User: A lone tryptophan marks one edge of the site on my target, the phosphopantetheine attachment site from Amycolatopsis. The binder is a nanobody.

Target: MSEKTAVTPAELRAFVVDHVARTTGLPAGEVDPAQPISALGVDSVHAIDLVVACERFLGRPVPDDLLWRALSIDAMVEQLTGGQG

Starting binder: EVQLVESGGGLVQAGGSLRLSCAASGFLLDSNNNYWYRQAPGKEREWVAAIFPGGETSYADSVKGRFTISRDNSKNTVYLQMNSLKPEDTAVYYCNVRDPYGGPFFNSYWGQGTQVTVSS

Co-folded model of the target and the binder:
């Protein structure tokens, strides 16, 4: 972890799970991070809101093409923490 | 429709200061993520600074402590105050806005850029 601003994969995953739970009404423990977010009930508008919230949480922009890929929460976390944009 | 117009660039000696402005029309900046990027000749465009809804700010390591992003919501304008400028800061500076309501896929709006040249 970098000295100040790096968000760990675990921290980002927790943030995204919590956001998806709020969006869908699911309990956080029922949000499966391995499933595509569309299968969890997140529509395209809410997926865009999620990505914008992730930028704020990370403190930096994310790639413009993130949402056109079929993504689970785990895949999103990997791209955003492993692929430094 | 969204338009972003950057201004305030110019030629300045190392150690000097400039203030860039990005005036937006077509929607309100304060409900969107706002960014400054820069691109030096022959290099990839790189992120410099961010201001978020609610006013929280963030900076790339290369500019932290020297640059300050701010927003004046009454003028729908974002600023970049650049102090202690170095020749390495020479670039075209771009304003960027993420608009989550602009379509089914993430919209990204850019200004045309303003040149900053820092001489030694």
């Amino acid at each position: 972890m970098s000295e100040k601003t790096a968000v760990t994969p675990a921290e980002l995953r927790a943030f995204v799970v919590d956001h998806v739970a709020r969006t869908t009404g699911l309990p956080a423990g029922e949000v499966d991070p391995a499933q595509p977010i569309s299968a969890l009930g997140v529509d395209s508008v809410h997926a865009i809101d999620l990505v914008v919230a992730c930028e704020r949480f990370l403190g930096r922009p994310v790639p413009d093409d993130l949402l056109w890929r079929a993504l689970s929460i785990d895949a999103m976390v990997e791209q955003l923490t492993g692929g430094q944009g | 429709e969204v338009q972003l117009v950057e201004s305030g660039g110019g030629l300045v000696q190392a150690g000097g200061s400039l203030r860039l402005s990005c005036a937006a029309s077509g929607f309100l900046l304060d409900s969107n993520n706002n960014y400054w990027y820069r691109q030096a000749p022959g290099k990839e465009r790189e992120w410099v600074a961010a201001i978020f809804p609610g006013g929280e700010t963030s900076y790339a390591d290369s500019v932290k402590g020297r640059f300050t992003i701010s927003r004046d919501n009454s003028k729908n304008t974002v600023y970049l105050q650049m102090n202690s400028l170095k020749p390495e800061d020479t670039a075209v500076y771009y304003c960027n806005v993420r608009d989550p309501y602009g379509g089914p896929f993430f919209n990204s709006y850019w200004g045309q850029g303003t040149q900053v040249t820092v001489s030694s």

How do they meet?

Advisor: The structures and binding effects here are a model's plausible estimates, not measurements. With each chain numbered sequentially, binder Arg98 in CDR3 forms salt bridges with target Glu55 and Asp64, and binder Phe105 rests on that tryptophan, Trp68. CDR1 also reaches target Glu55, CDR2 lies along target Arg56 and Gly59, and the framework covers target Pro61.

User: Binder Asn32 has no steady contact, while Arg98 also hydrogen-bonds to target Val62's backbone. Is binding better with Asn32→His/Arg98→Asn?

Advisor: No, it is predicted to be far worse, with no reliable placement. Losing the salt bridges may matter, but neither substitution is isolated.

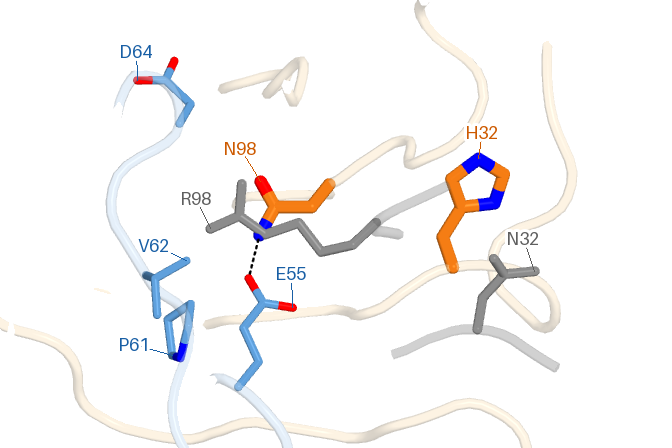
Arg98→Asn/Asn32→His is shown with target Glu55 and Asp64, old side chains in gray, new in orange and target residues in blue. These views use one predicted model apiece and draw its polar contacts as dashes; only those that persist from model to model count as bonds in the text.

User: Binder Glu56 grazes target Arg56, and binder Phe105 meets target Trp68. Is Glu56→Val/Phe105→Tyr stronger than the current lead?

Advisor: No, equivalent in the predictions. Neither replacement holds a contact, though a new hydrogen bond from binder Asn33 to target Arg56 may compensate.

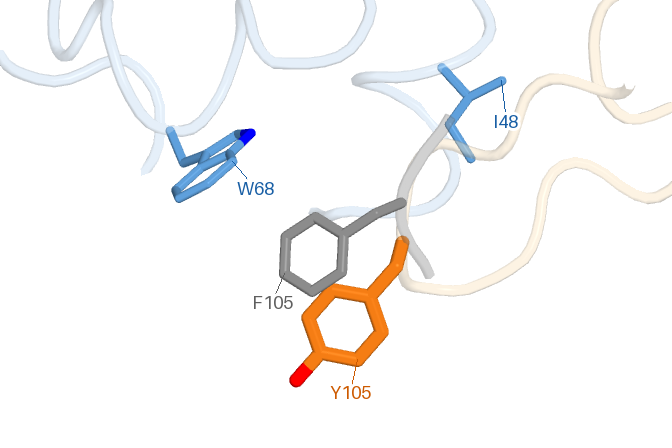
Phe105→Tyr is shown with target Ile48 and Trp68.

User: Binder Ser58 hydrogen-bonds to target Gly59's backbone, and binder Arg98 bridges the two acids. Keep, cut or indifferent on Ser58→Ala/Arg98→His?

Advisor: Cut; predicted binding worsens sharply. No convincing complex emerges, perhaps because two polar anchors change at once.

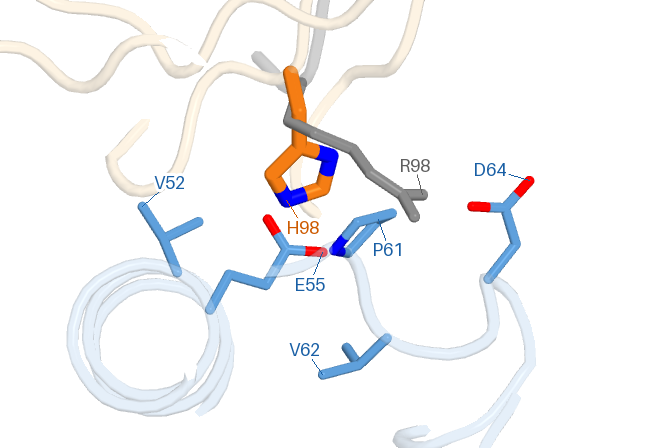
Arg98→His is overlaid on the earlier design's pose, with target Glu55, Val62 and Asp64.

User: Binder Pro104 brushes target Ser44 and Ile48. Changing it along with the bridging arginine, is Arg98→Tyr/Pro104→Lys a help, a hindrance or neither?

Advisor: A large predicted hindrance, leaving the binder's position uncertain. Bulky, neutral tyrosine plausibly fits poorly between the acids, though the lysine may contribute.

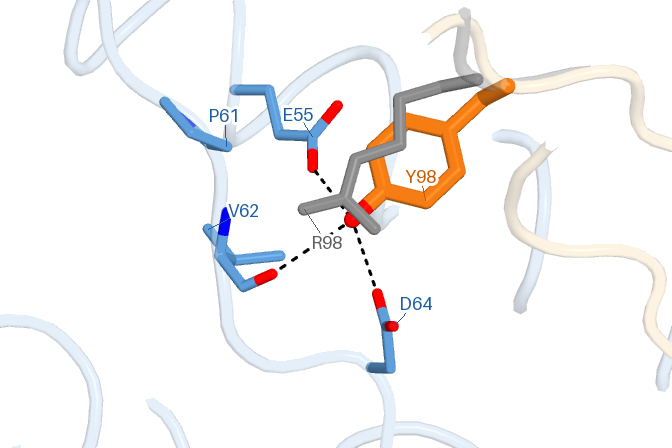
Arg98→Tyr is shown with target Glu55, Val62 and Asp64.

User: Binder Tyr35 in CDR1 hydrogen-bonds to target Glu55 and leans on Pro61; binder Pro104 touches only lightly. Would Tyr35→Trp/Pro104→Gln hurt the grip?

Advisor: No, binding is expected to hold steady. Tryptophan covers target Glu55, Arg60 and Pro61, and glutamine finds no partner. Binder Asn33 and Arg98 each lose a hydrogen bond, possibly offsetting the broader packing.

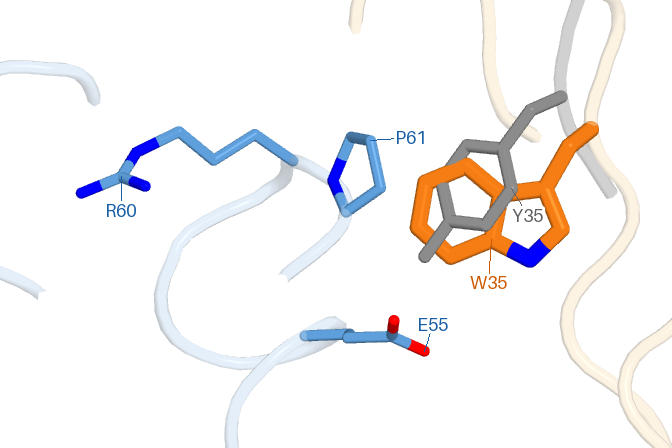
Tyr35→Trp is shown with target Glu55, Arg60 and Pro61.

User: Binder Pro53's backbone hydrogen-bonds to target Arg56, and binder Tyr101 skims target Asp49. Does Pro53→Glu/Tyr101→Ser bind better?

Advisor: No, about the same as modelled. Neither new residue engages steadily, so merely placing an acid near target Arg56 seems insufficient.

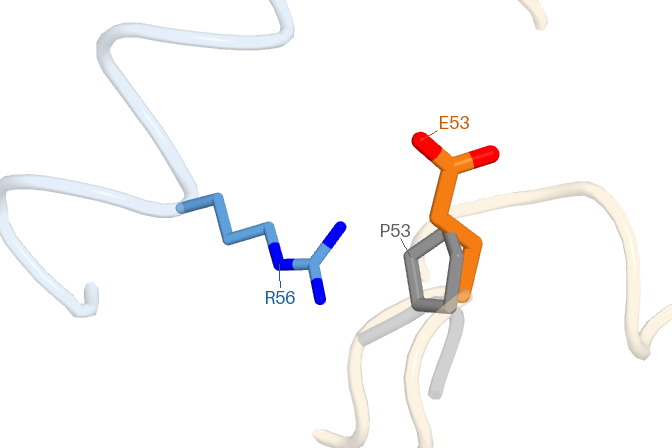
Pro53→Glu is shown with target Arg56.

User: Binder Gly54 in CDR2 just reaches target Arg56. Is the Gly54→Asp candidate stronger than the current lead?

Advisor: Yes, predicted stronger, and it becomes the current lead. Aspartate forms a salt bridge with target Arg56, and binder Glu56 settles against that arginine too. A short acid here apparently puts its charge in a suitable place.

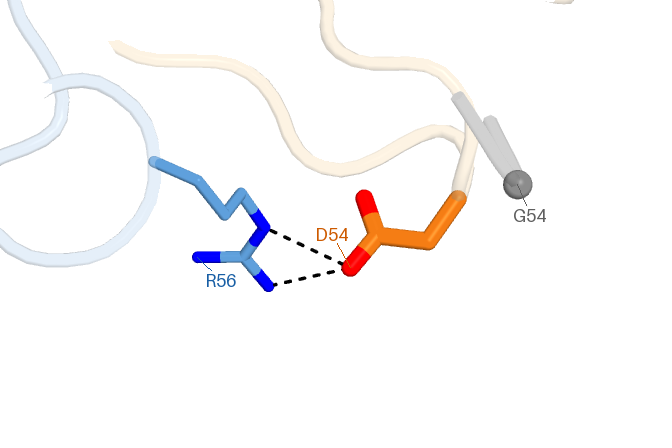
Gly54→Asp is shown with target Arg56.

User: Binder Tyr35 and Tyr101 now hydrogen-bond to target Glu55 and Asp49, respectively. What is your call on Tyr35→His/Tyr101→Asp?

Advisor: Cut; computed binding worsens. Histidine keeps target Glu55 and Pro61 but loses Arg60, and aspartate loses target Asp49. The smaller ring or repulsion between acids could be responsible.

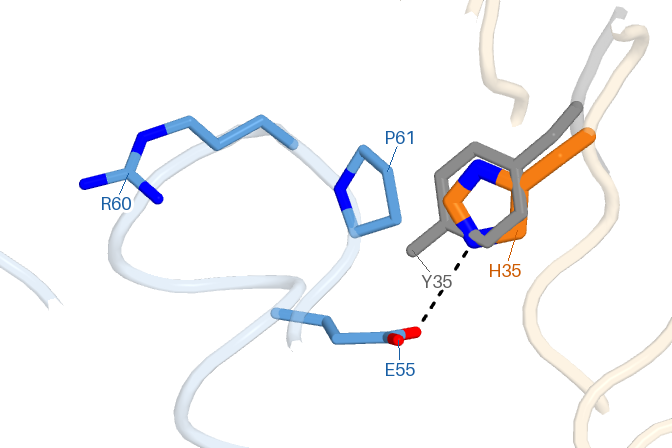
Tyr35→His is shown with target Glu55, Arg60 and Pro61.

User: Binder Asp54 pairs with target Arg56, and binder Tyr101 with target Asp49. What is your verdict on Asp54→Phe/Tyr101→Asn?

Advisor: A predicted hindrance. Neither replacement keeps a partner, and giving up both a salt bridge and a hydrogen bond probably explains the decline.

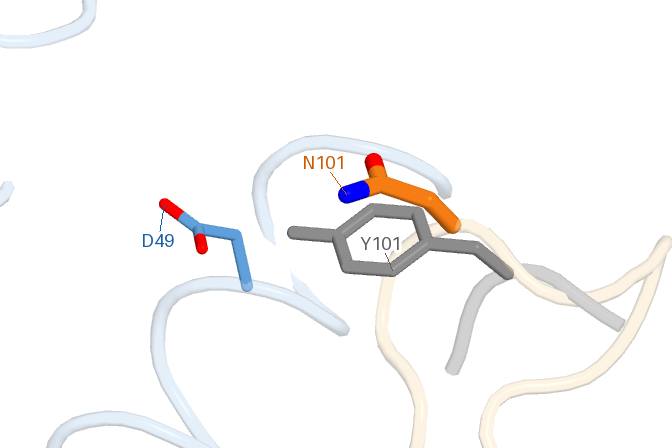
Tyr101→Asn is shown with target Asp49.

User: Binder Tyr35 hydrogen-bonds to target Glu55, while binder Glu56 salt-bridges target Lys4 and lies against the target's Arg56. Would Tyr35→Phe/Glu56→Tyr hurt the grip?

Advisor: No, it is expected to improve it, and both join the current lead. Phenylalanine lies against target Glu55, Arg60 and Pro61, and tyrosine against target Arg56. Aromatic faces may suit these long side chains better than the lost polar contacts do, though the credit cannot be divided.

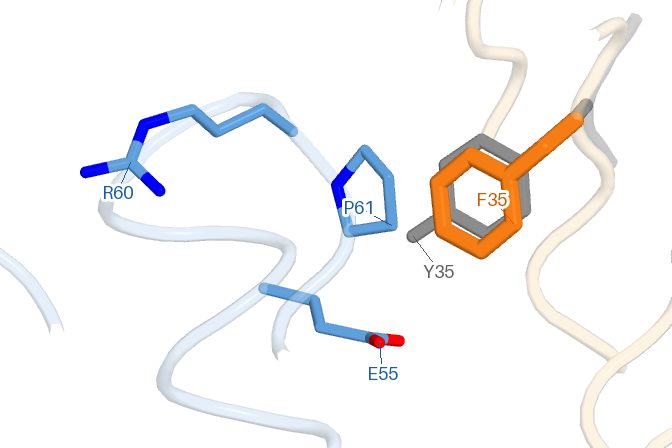
Tyr35→Phe is shown with target Glu55, Arg60 and Pro61.

User: Binder Asn33 hydrogen-bonds to target Glu55, and binder Phe105 sits on target Trp68. Does Asn33→Trp/Phe105→Arg bind better?

Advisor: No, far worse by prediction, with no dependable arrangement. Tryptophan may crowd a small polar position, and arginine adds a charge where a nonpolar ring sat.

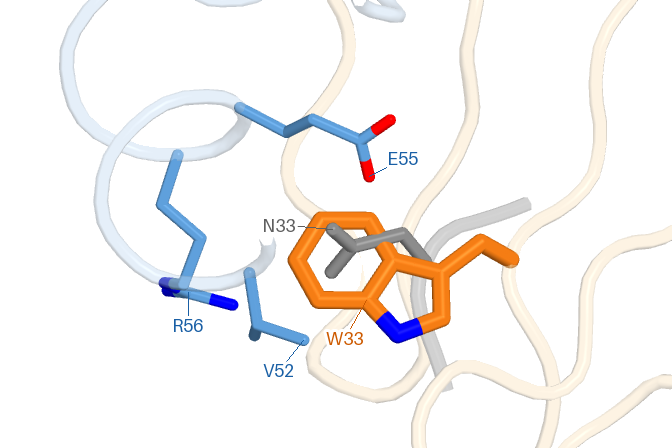
Asn33→Trp is shown with target Val52, Glu55 and Arg56.

User: Binder Phe35 covers target Glu55, Arg60 and Pro61, and binder Ser58 bonds to target Gly59. Is Phe35→Tyr/Ser58→Ala a stronger candidate?

Advisor: No, predicted weaker. Tyrosine regains its hydrogen bond to target Glu55, while alanine touches target Gly59 without one. Losing serine's hydroxyl may be the cost, as may undoing the phenylalanine.

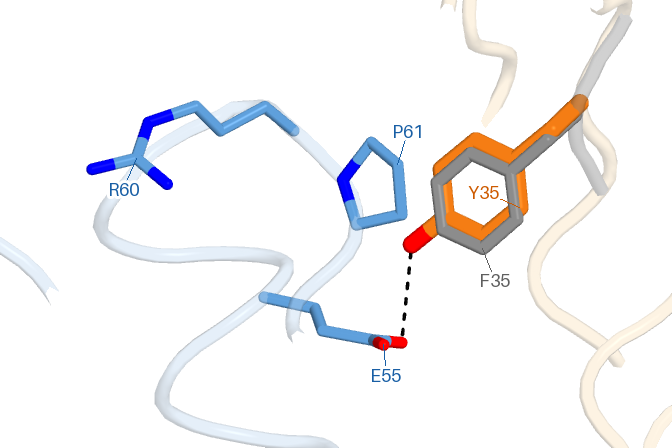
Phe35→Tyr is shown with target Glu55, Arg60 and Pro61.

User: Binder Arg98 holds both acids, and Pro104 grazes target Ile48 and Leu67. Keep, cut or indifferent on Arg98→Lys/Pro104→Val?

Advisor: Indifferent; modelled binding is flat. Lysine reproduces both salt bridges and the backbone hydrogen bond, suggesting another long cation can serve. Valine only brushes target Ile48.

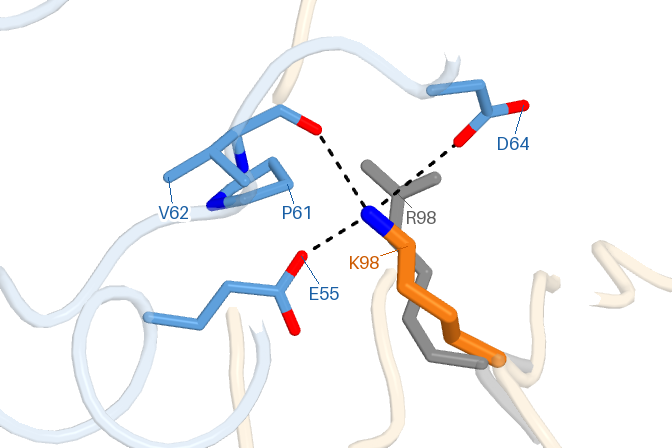
Arg98→Lys is shown with target Glu55, Val62 and Asp64.

User: Binder Asp54 salt-bridges target Arg56, and binder Phe105 contacts target Trp68. Is Asp54→Trp/Phe105→Tyr a help, a hindrance or neither?

Advisor: A severe predicted hindrance, without a trustworthy pose. The tyrosine is tolerated in an earlier pair, so suspicion falls on trading the small acid for a bulky ring.

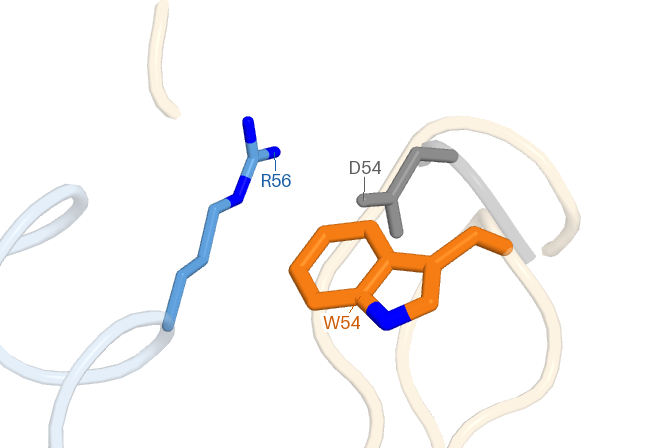
Asp54→Trp is shown with target Arg56.

User: Binder Ser58 and Phe105 meet target Gly59 and Trp68, respectively. Would Ser58→Thr/Phe105→Pro hurt the grip?

Advisor: No, predicted binding holds steady. Threonine's hydroxyl preserves the backbone hydrogen bond. Proline loses contact, but binder Phe106 shifts from target Val51 and Val52 to Trp68, perhaps compensating.

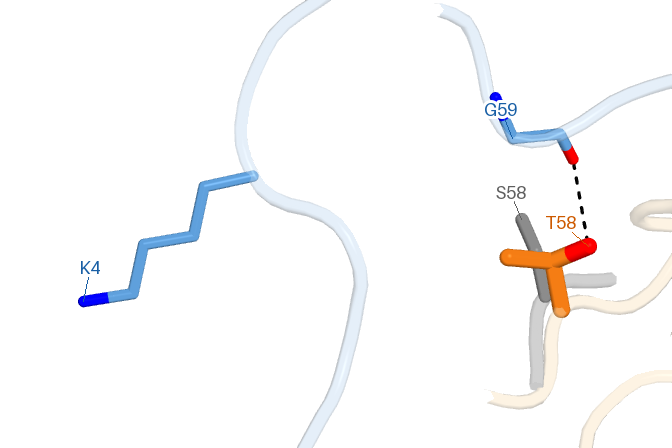
Ser58→Thr is shown with target Lys4 and Gly59.

User: Binder Arg98 bridges the acids, and Phe106 covers target Ile48, Val51 and Val52. Does Arg98→His/Phe106→Met bind better?

Advisor: No, about the same as computed. Histidine hydrogen-bonds to target Glu55 and Asp64, and methionine keeps target Val51. Hydrogen bonds can apparently replace the salt bridges here, so histidine's earlier poor showing may reflect its companion substitution or background.

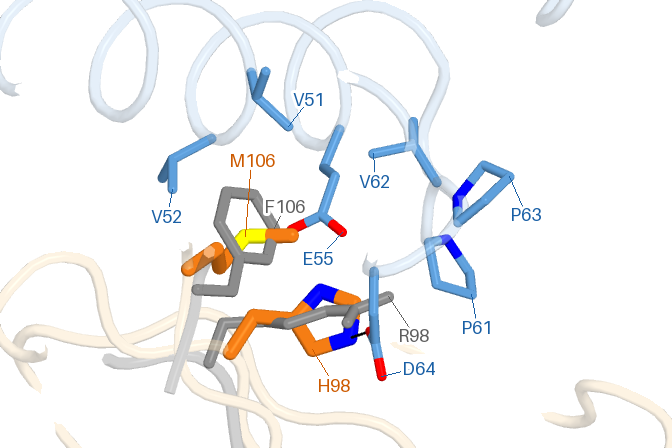
Arg98→His/Phe106→Met is shown with target Val51, Val52, Glu55 and Asp64.

User: Binder Asp99 has no steady partner, and Phe106 covers that same nonpolar patch. Is Asp99→Trp/Phe106→Asn stronger than the current lead?

Advisor: Yes, predicted stronger, and both are carried forward. Neither touches the target steadily, but binder Pro104 now meets target Ser44 and bonds through its backbone to target Trp68, while binder Asn107 bonds to target Asp64's backbone. The gain probably comes indirectly, from CDR3 rearranging.

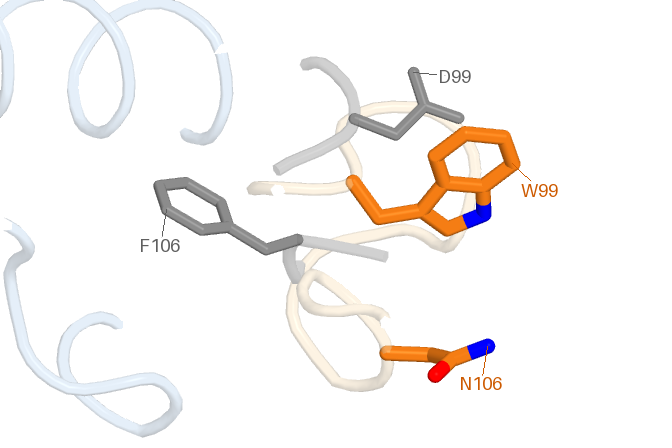
Phe106→Asn/Asp99→Trp is shown with the old binder overlaid on the new pose and no target residue near enough to draw.

User: Binder Asp54 rests against target Arg56 in a salt bridge. What is your call on Asp54→Glu?

Advisor: Cut; predicted binding worsens greatly. Glutamate keeps both interactions, and the only loss is binder Pro104's contact with target Ser44. The extra length may matter, but the contacts do not explain so large a drop.

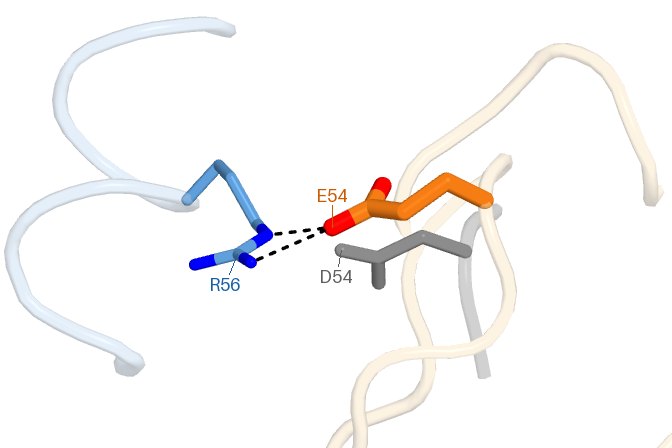
Asp54→Glu is shown with target Arg56.

User: Which design comes out best, and what does this target want?

Advisor: The best carries Tyr35→Phe/Gly54→Asp/Glu56→Tyr/Asp99→Trp/Phe106→Asn. It is predicted to bind far better than the start, with a confidently modelled interface.

Its sequence: EVQLVESGGGLVQAGGSLRLSCAASGFLLDSNNNFWYRQAPGKEREWVAAIFPDGYTSYADSVKGRFTISRDNSKNTVYLQMNSLKPEDTAVYYCNVRWPYGGPFNNSYWGQGTQVTVSS

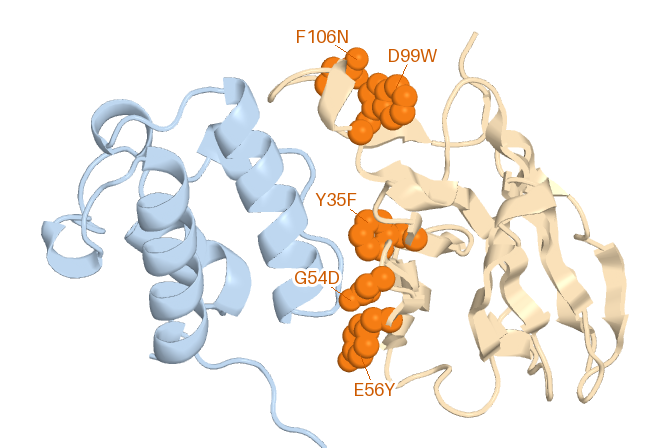
The whole final complex is shown with the target pale blue, the binder pale orange and side chains that differ from the start as orange spheres.

The predictions favor a residue at binder position 98 that engages both target Glu55 and Asp64: arginine, lysine or, in one setting, histidine. Target Arg56 is best served by aspartate specifically at binder 54, flanked by binder Phe52 and Tyr56. Binder Phe35, Tyr37 and Trp47 give aromatic cover to target Pro61, a small hydroxyl at binder 58 holds target Gly59's backbone, and binder Asn33 bonds to target Val52 and Glu55. Near target Trp68, the arrangement of CDR3 seems to matter more than any one ring.

At binder 54, the predictions disfavor glutamate. With less certainty, since these come in pairs, they also disfavor aromatics at 54, asparagine or tyrosine at 98, tryptophan at 33, histidine at 35, alanine at 58, and aspartate or asparagine at 101.